Target, peptidyl-tRNA hydrolase from a Euryarchaeota archaeon: MERKLVIAVRGDLKLSHGKMAAQVAHAAVSCALRLQKRDRREFRDWFDEGQRKVTVRVPDEAALHALQADARIAGLTTALVRDAGRTELTAGTVTCLGLGPAGEAELDLLTGKLSLL

Starting binder, an 81-residue minibinder: GVEAKASELGGMTKLELEILMARALKKLKLKPKKVTMSAKKKGDGIEFTQTFEFDDEKEREKFQEFVEKLAEELAEEAEDQ

The predicted pose of the binder on its target:
Amino acid sequence: MERKLVIAVRGDLKLSHGKMAAQVAHAAVSCALRLQKRDRREFRDWFDEGQRKVTVRVPDEAALHALQADARIAGLTTALVRDAGRTELTAGTVTCLGLGPAGEAELDLLTGKLSLL
Amino acid sequence: GVEAKASELGGMTKLELEILMARALKKLKLKPKKVTMSAKKKGDGIEFTQTFEFDDEKEREKFQEFVEKLAEELAEEAEDQ
């Protein structure tokens, strides 16, 4: 298995487990759909390999933007998730970032040193 | 110079724009001579624009190409939402 999808989650938010799970799911669906449109072969490989997903933690919103910038420069699919105002957070709050699906080695260059969630 | 307008890059915030441009310059190993940020009223909001001046035309062209490619990629992402 050579591919994964990484979701980076802010460690500075107070959000229930269920709400955070929904945010992470949103990122995963968005990334998968975007990759499917951009590169169907890469999407099929990730999907058929078992759709591996890994969640990691970053300290704050600025870290998410920095990670997204690096991913875009590297040519990776990304999806930034903003809360729609249906949580205890202010509407529009950035909650998490999806990266990929893409090769594990490629993603590890960006996220390999981040703590698992 | 090269201009990066928040509105042309998916409507990103001032913070997102600054972080992205700084990291792109570092990754591409480009050193602009001058970087300025301007804010102008546009409708009900504020348009943030970073302008990058280079002494080396090859560096200017490389950064211009990056910004244009980024704008295209972000336009494609908007179609998915």

The site is mostly helical. It centres on the target's H65, A66, A69 and I73, which offer a largely nonpolar surface, bordered by charged residues including R34, K37, D70, R72 and R82. The starting binder meets it with two helices. The first lays I19, L20, A24 and K27 along that surface and forms salt bridges from E16 to target R82 and from R23 to target D70. The second reaches target I73 with F66, target R72 with L70, L74 and E77, and target R34 and K37 with D80.

Every structure and outcome here is a computed prediction, and none has been measured. Each round edits the binder and is compared with the current lead, the best design up to that point.

## Round 1: T13E

Q: The binder's T13 sits in a loop and only grazes target R82. What does T13E do?

A: The edit is predicted to be advantageous, and the variant becomes the current lead. E13 still only grazes R82, while binder R23 loses its hydrogen bond to the backbone of target A66 and its packing against A66 and D70. A negative charge near an arginine may help at a distance, but no new salt bridge accounts for the gain.

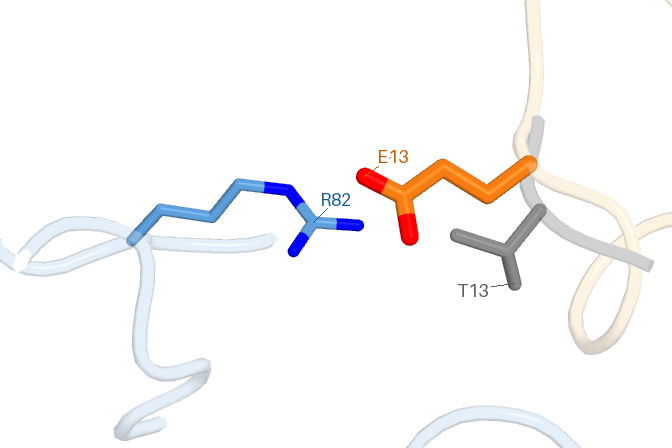
T13E beside target R82, with the old side chain in gray, the new one in orange and target residues in blue. Throughout, dashed lines are the polar contacts of just the one model drawn; the text goes by what most predictions agree on, which may be fewer bonds.

## Round 2: L15M

Q: L15, in the binder's first helix, rests against target H65. How does L15M fare?

A: It is predicted to be tolerated, with no real change, so the current lead stays. M15 lies against target E61 instead of H65. Methionine is a flexible, unbranched substitute for leucine, and it seems to trade one contact for another of similar worth.

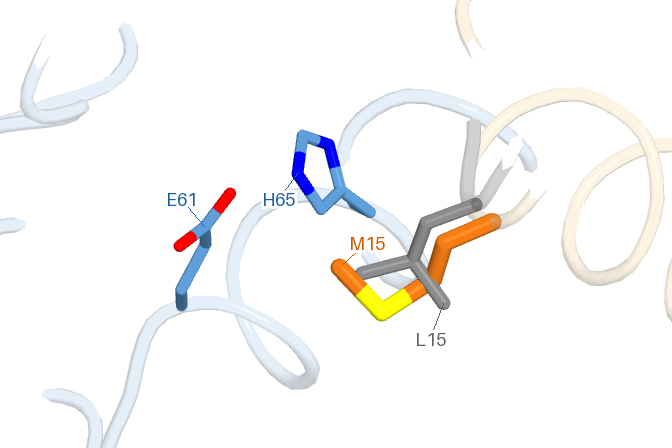
L15M with target E61 and H65.

## Round 3: L15M and F66L

Q: Binder L15 touches target H65, and F66, in the second helix, touches target I73. What happens when L15M is combined with F66L?

A: Together they are predicted to be advantageous, and both are carried forward. M15 stays on H65 this time. L66 has no consistent target contact in this model, but binder L70 gains one with I73, and binder R23 again lies against target D70. Since L15M alone changed little, F66L is the likelier cause, perhaps because a smaller side chain lets its neighbours settle closer.

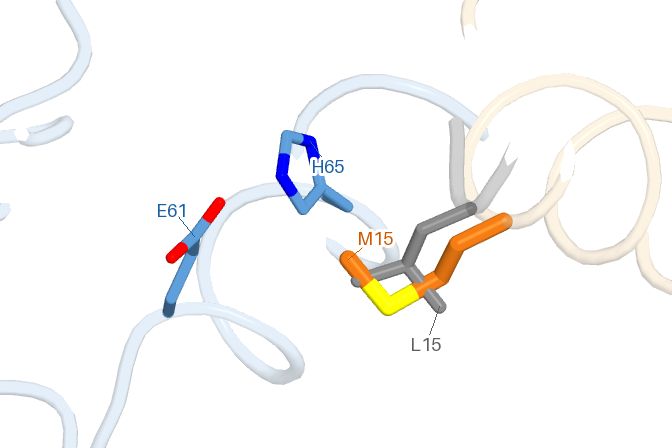
L15M, one of the two edits, with target E61 and H65.

## Round 4: E73D

Q: The binder's E73, in the second helix, brushes target R38 and R72. What follows from shortening it with E73D?

A: The prediction is an advantageous change, and D73 joins the current lead. It keeps the negative charge but has no lasting contact with the target, and binder R23 loses its packing against target D70. The contacts do not explain the improvement.

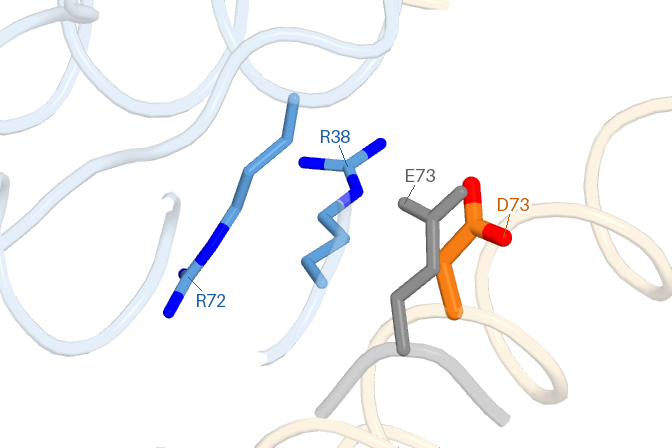
E73D with target R38 and R72.

## Round 5: L20Y and K27Q

Q: In the current lead's first helix, L20 lies against target A69 and I73, and K27 against I73. What do L20Y and K27Q do together?

A: This pair is predicted to be damaging and is dropped. Q27 still reaches I73, but Y20 touches A69 and R72 instead. Binder L70 loses I73 and binder L74 loses R72. Binder M15 and I19 pick up target E61 and A62, respectively, while binder E13 comes near the like charge of E61. The bulky tyrosine may displace its neighbours, though the two edits cannot be separated.

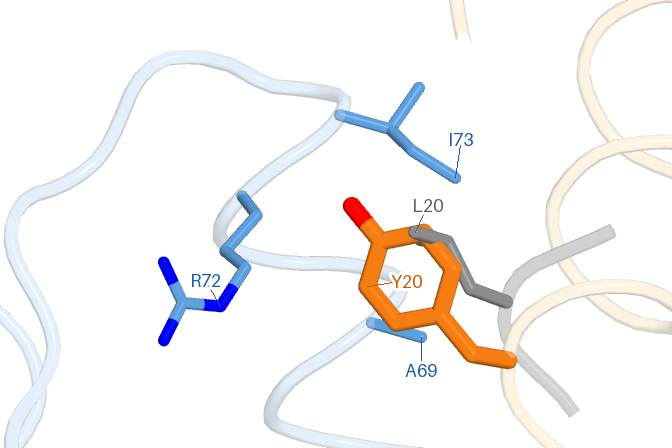
L20Y with target A69, R72 and I73.

## Round 6: R23I

Q: R23, in the binder's first helix, touches target A69 and forms a salt bridge with target D70. What is the effect of R23I?

A: A severely damaging effect is predicted, and R23 stays. I23 touches more of the target, namely A66, A69, D70 and I73. Binder K27 takes over a bridge to D70, and binder M15 reaches target E61. These additions evidently do not replace the arginine, whose long chain and charged tip probably suit a spot where nonpolar surface meets an acid.

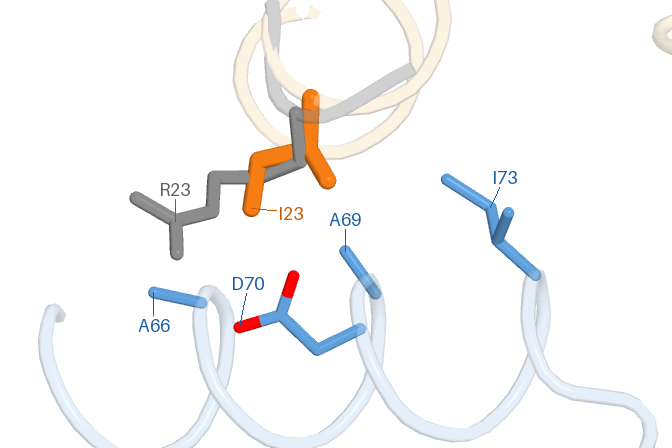
R23I with target A66, A69, D70 and I73.

## Round 7: L66F

Q: Binder L66, in the second helix, touches target I73 in the current lead. What happens when L66F restores the starting residue?

A: The reversal is predicted to be strongly damaging, so leucine remains. F66 also touches I73, but binder L70 loses its contact with target R72. This single edit supports the reading of round 3: the aromatic ring seems to fit less well than leucine alongside the other interface residues.

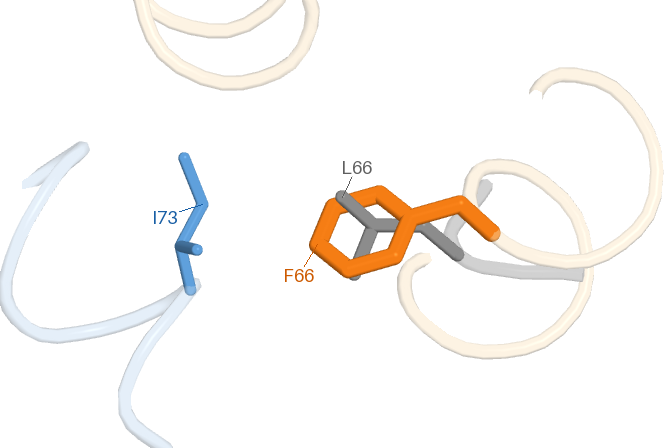
L66F with target I73.

## Round 8: L20P

Q: Binder L20 sits within the first helix, against target A69 and I73. How does L20P turn out?

A: Proline here is predicted to be severely damaging and is discarded. The binder can no longer be placed on the target with confidence. Proline lacks the backbone NH that a helix needs for hydrogen bonding, so it probably distorts the main contact helix as well as removing the leucine side chain.

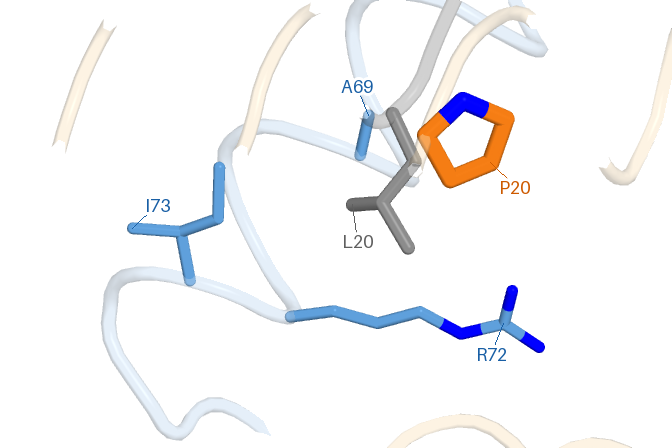
L20P with target A69, R72 and I73.

## Round 9: R23K

Q: Binder R23 lies against target A69 and pairs with target D70. What does R23K, which keeps the charge, do?

A: It is predicted to be highly damaging, and the current lead is unchanged. K23 still bridges to D70 and touches A66, A69 and D70, but the binder moves on the target and its I19 loses target A66. Taken with R23I, this suggests that neither packing nor charge is enough. Arginine's flat, far-reaching guanidinium group may set the right geometry.

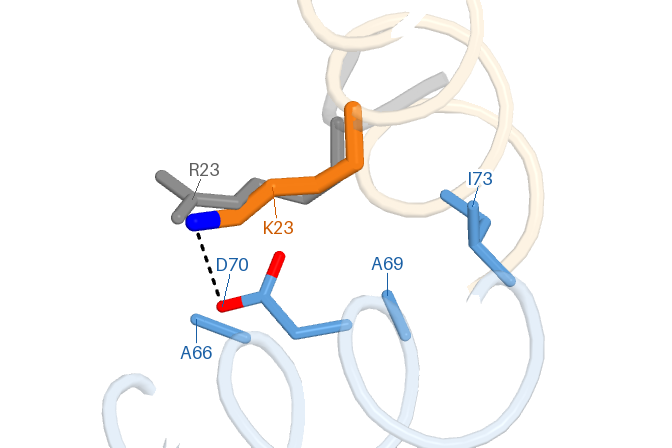
R23K with target A66, A69, D70 and I73.

## Round 10: E47D and L74A

Q: Binder E47, in the third strand, has no regular target contact, while L74, in the second helix, presses against target R72. What comes of E47D with L74A?

A: The combination is predicted to be advantageous, and both edits enter the current lead. D47 stays clear of the target and A74 only skims R72. That arginine gives up its salt bridge with binder E77 and forms a hydrogen bond to the backbone of binder L9. The small alanine may make room for this arrangement, but neither edit was tried alone.

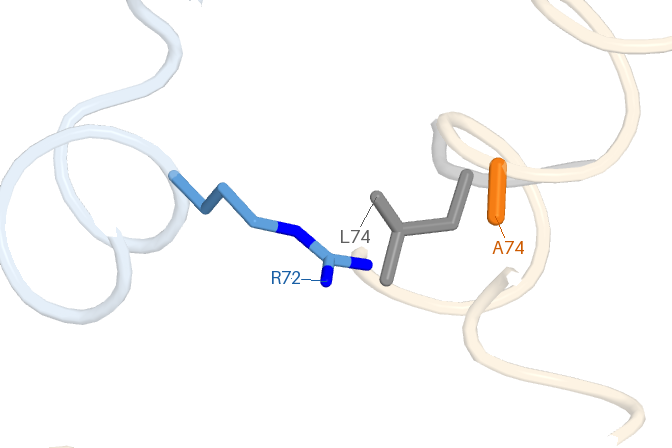
L74A with target R72.

## Round 11: E72A

Q: The binder's E72, in the second helix, has no persistent contact with the target. What does E72A do?

A: The predicted result is heavily damaging, and the edit is not kept. A72 in the binder makes no contact either, yet the binder sits differently and its L9 loses the hydrogen bond to target R72. The effect appears to be indirect, and the contacts do not show how it arises.

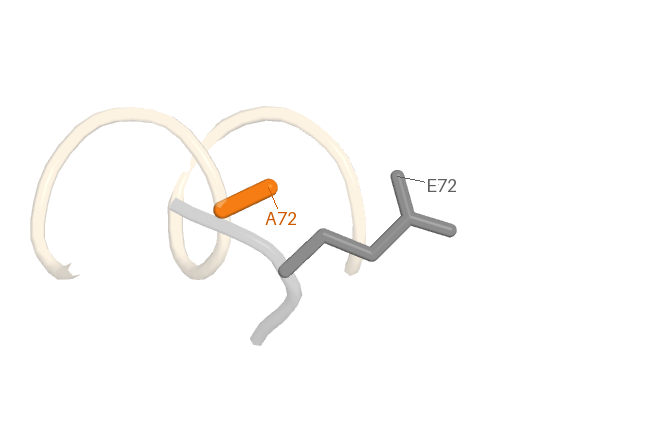
E72A, with the old binder laid onto the new pose and no target residue near enough to draw.

## Round 12: K5R

Q: K5, in the binder's first strand, does not engage the target. How does K5R fare?

A: This swap is predicted to be damaging, so K5 is retained. R5 also stays off the target. Target R72 returns to binder E77 and loses the L9 backbone, and binder L66 loses target I73. Those changes may underlie the decline, though their link to position 5 is unclear.

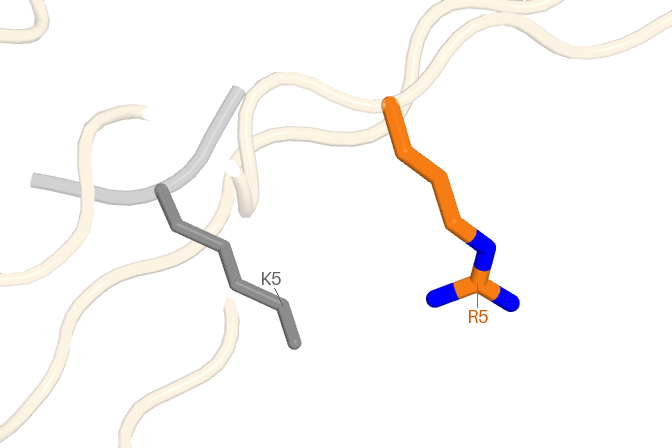
K5R, with the old binder laid onto the new pose and no target residue within drawing range.

## Round 13: M12G and E16W

Q: Binder M12, in a loop, lightly touches target R72. E16, in the first helix, rests on target H65 and bridges to target R82. What do M12G and E16W do?

A: They are predicted to be severely damaging, and neither is kept. G12 has no contact, and W16 keeps H65 but cannot form the bridge. The binder changes position, and its L66 leaves target I73. The lost charge pair is a plausible cause, but glycine may also loosen the loop.

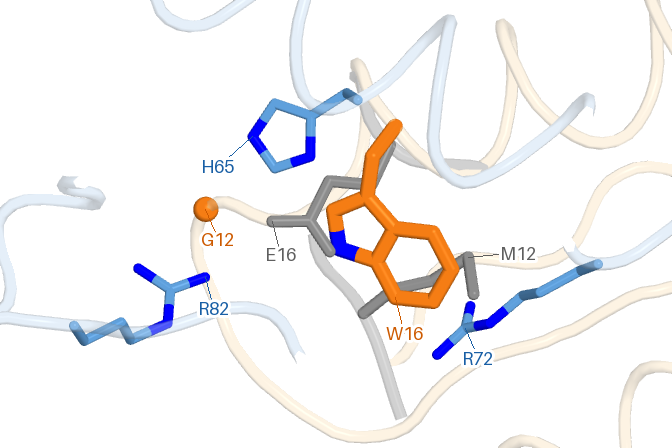
E16W and M12G with target H65, R72 and R82.

## Round 14: D44K

Q: Binder D44 lies in a loop with no stable target contact. What happens when D44K reverses its charge?

A: The change is predicted to be strongly damaging and is set aside. K44 remains off the target. Binder E77 and D80 gain salt bridges with target R72 and K37, respectively, but the L9 hydrogen bond to R72 and binder L66's contact with target I73 disappear. Added positive charge may suit the site's many basic residues poorly, although no direct repulsion is seen.

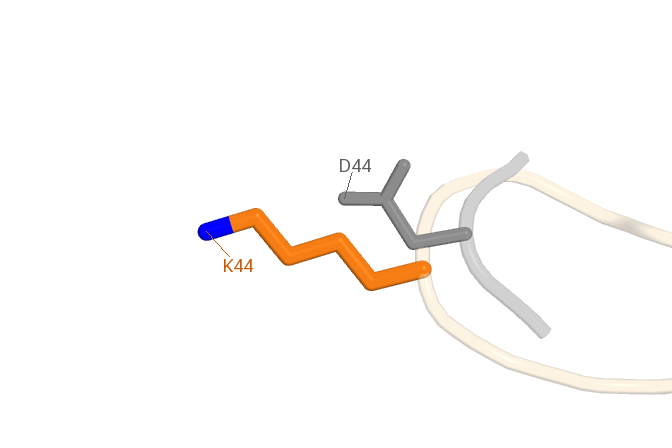
D44K, with no target residue close enough to be drawn.

## Round 15: L9D and K27I

Q: The backbone of binder L9, in a loop, hydrogen-bonds to target R72, and K27, in the first helix, touches target I73. What is the result of L9D with K27I?

A: The pair is predicted to be very damaging, and the current lead stands. No reliable binding arrangement emerges, so there are no new contacts to read. Aspartate has the same backbone atoms as leucine, but the leucine side chain may be what holds the loop in place. K27I could equally be responsible.

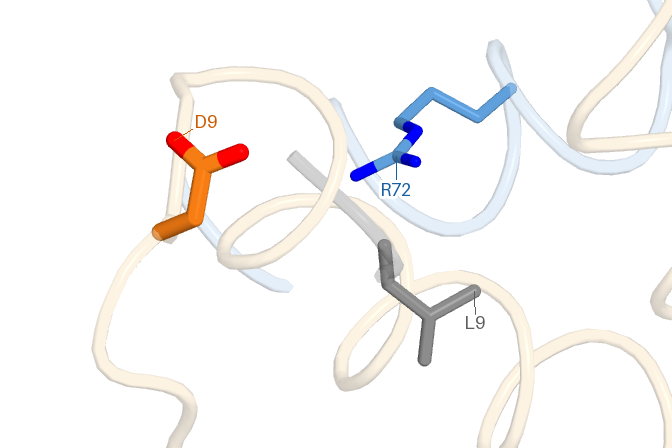
L9D with target R72, the variant laid onto the earlier design's pose.

## Round 16: E16D and K27I

Q: Binder E16 touches target H65 and bridges to target R82, while binder K27 touches target I73. How do E16D and K27I fare together?

A: Prediction rates them as severely damaging, and both are dropped. I27 keeps I73, but D16 loses the bridge and only grazes H65. The binder shifts, with I19 leaving target H65 and A66, and R23 leaving target A69. Aspartate may be too short to reach R82. However, K27I appears in both this round and the previous one, so it remains a suspect.

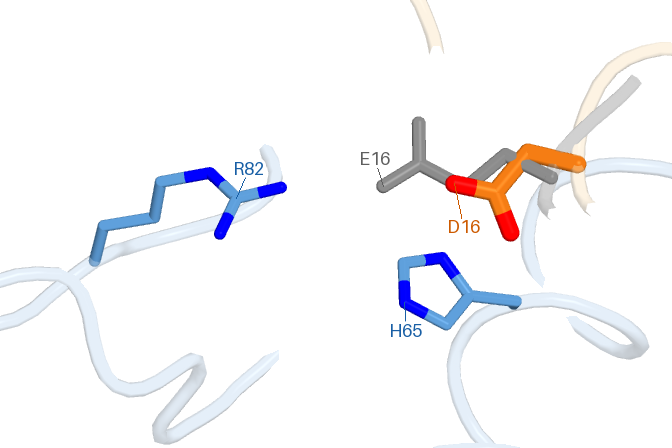
E16D with target H65 and R82.

## Round 17: L20V

Q: Binder L20 spans target A69 and I73. What does the smaller side chain of L20V do?

A: Valine is predicted to be highly damaging, and leucine stays. V20 reaches only A69, and binder L9 loses its bond to target R72. New contacts from binder E77 to target R72 and T78, and from binder D80 to target R34, do not compensate. Valine is shorter and less suited to helices. With tyrosine and proline also faring poorly, leucine's size and shape seem to matter.

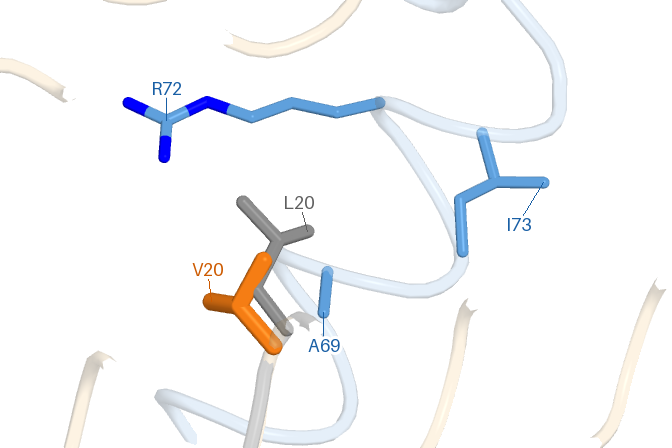
L20V with target A69, R72 and I73.

## Round 18: E8D

Q: Binder E8, in the loop next to L9, has no sustained contact with the target. What does E8D do?

A: The edit is predicted to be tolerated, with no clear gain, so the current lead keeps E8. D8 also stays off the target and preserves the charge, which probably explains why little changes.

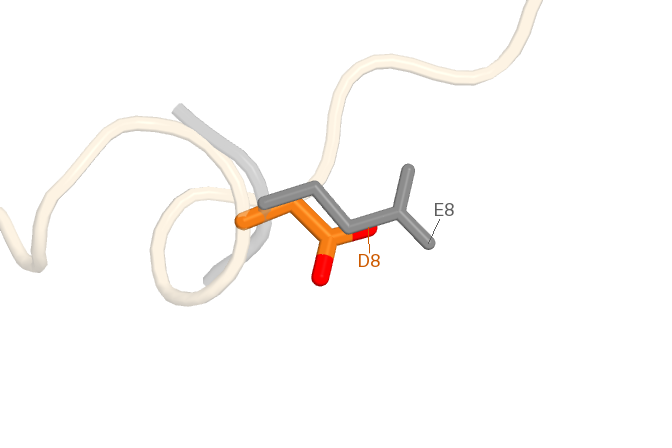
E8D, with no target residue near enough to show.

## Round 19: E59D

Q: Binder E59, in the second helix, makes no regular target contact. How does E59D turn out?

A: Aspartate is predicted to be tolerated here, leaving the design about level, and it is not adopted. D59 does not engage the target. Binder K69 comes near the like charge of target R38, apparently at little cost.

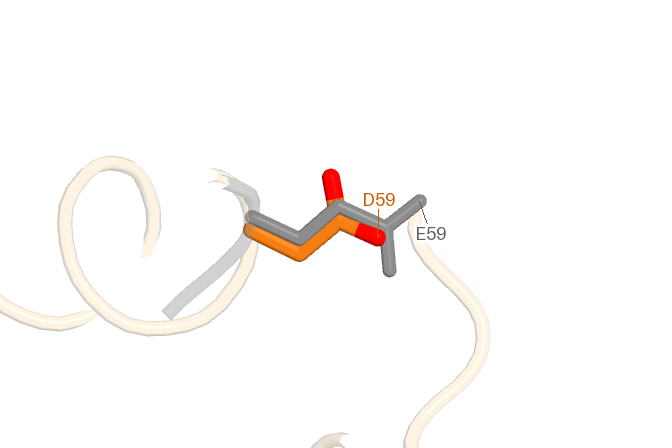
E59D, with no target residue in drawing range.

## What this target wants

The best design is the one from round 10. It carries T13E, L15M, E47D, F66L, E73D and L74A, has a confidently modelled interface, and is predicted to be far better than the start.

Final binder: GVEAKASELGGMEKMELEILMARALKKLKLKPKKVTMSAKKKGDGIDFTQTFEFDDEKEREKFQELVEKLAEDAAEEAEDQ

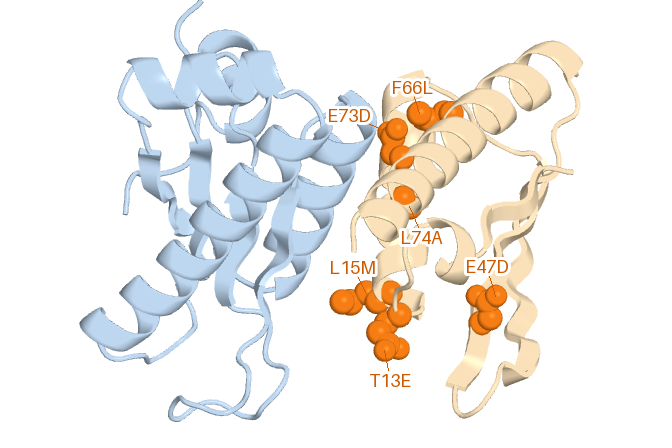
The final complex, with the target in pale blue, the binder in pale orange and the side chains that differ from the start as orange spheres.

The predictions favor medium-sized aliphatic side chains over the target's nonpolar surface. Binder I19 covers target H65 and A66, L20 covers A69 and I73, L66 meets I73, and L70 meets R72 and I73. The evidence for leucine is strongest at binder positions 20 and 66. Binder K27 also lies against target I73, and all its replacements fared poorly, though always alongside another edit.

Around that core, the predictions favor long charged side chains: arginine specifically at binder position 23, for target D70, and probably glutamate at 16, for target R82. At the far end, binder E77 bridges to target R34, and the backbone of binder D80 hydrogen-bonds to target K37. Target R72 seems best paired with the backbone of binder L9, an arrangement that appeared along with alanine at binder position 74 and was lost in several poorer variants.

The predictions argue against proline, valine and probably tyrosine at binder position 20, phenylalanine at 66, and lysine or isoleucine at 23. They also discourage treating positions away from the interface as free to change. The acid-for-acid swaps E8D and E59D are tolerated, but K5R, D44K and E72A are all predicted to be damaging without touching the target.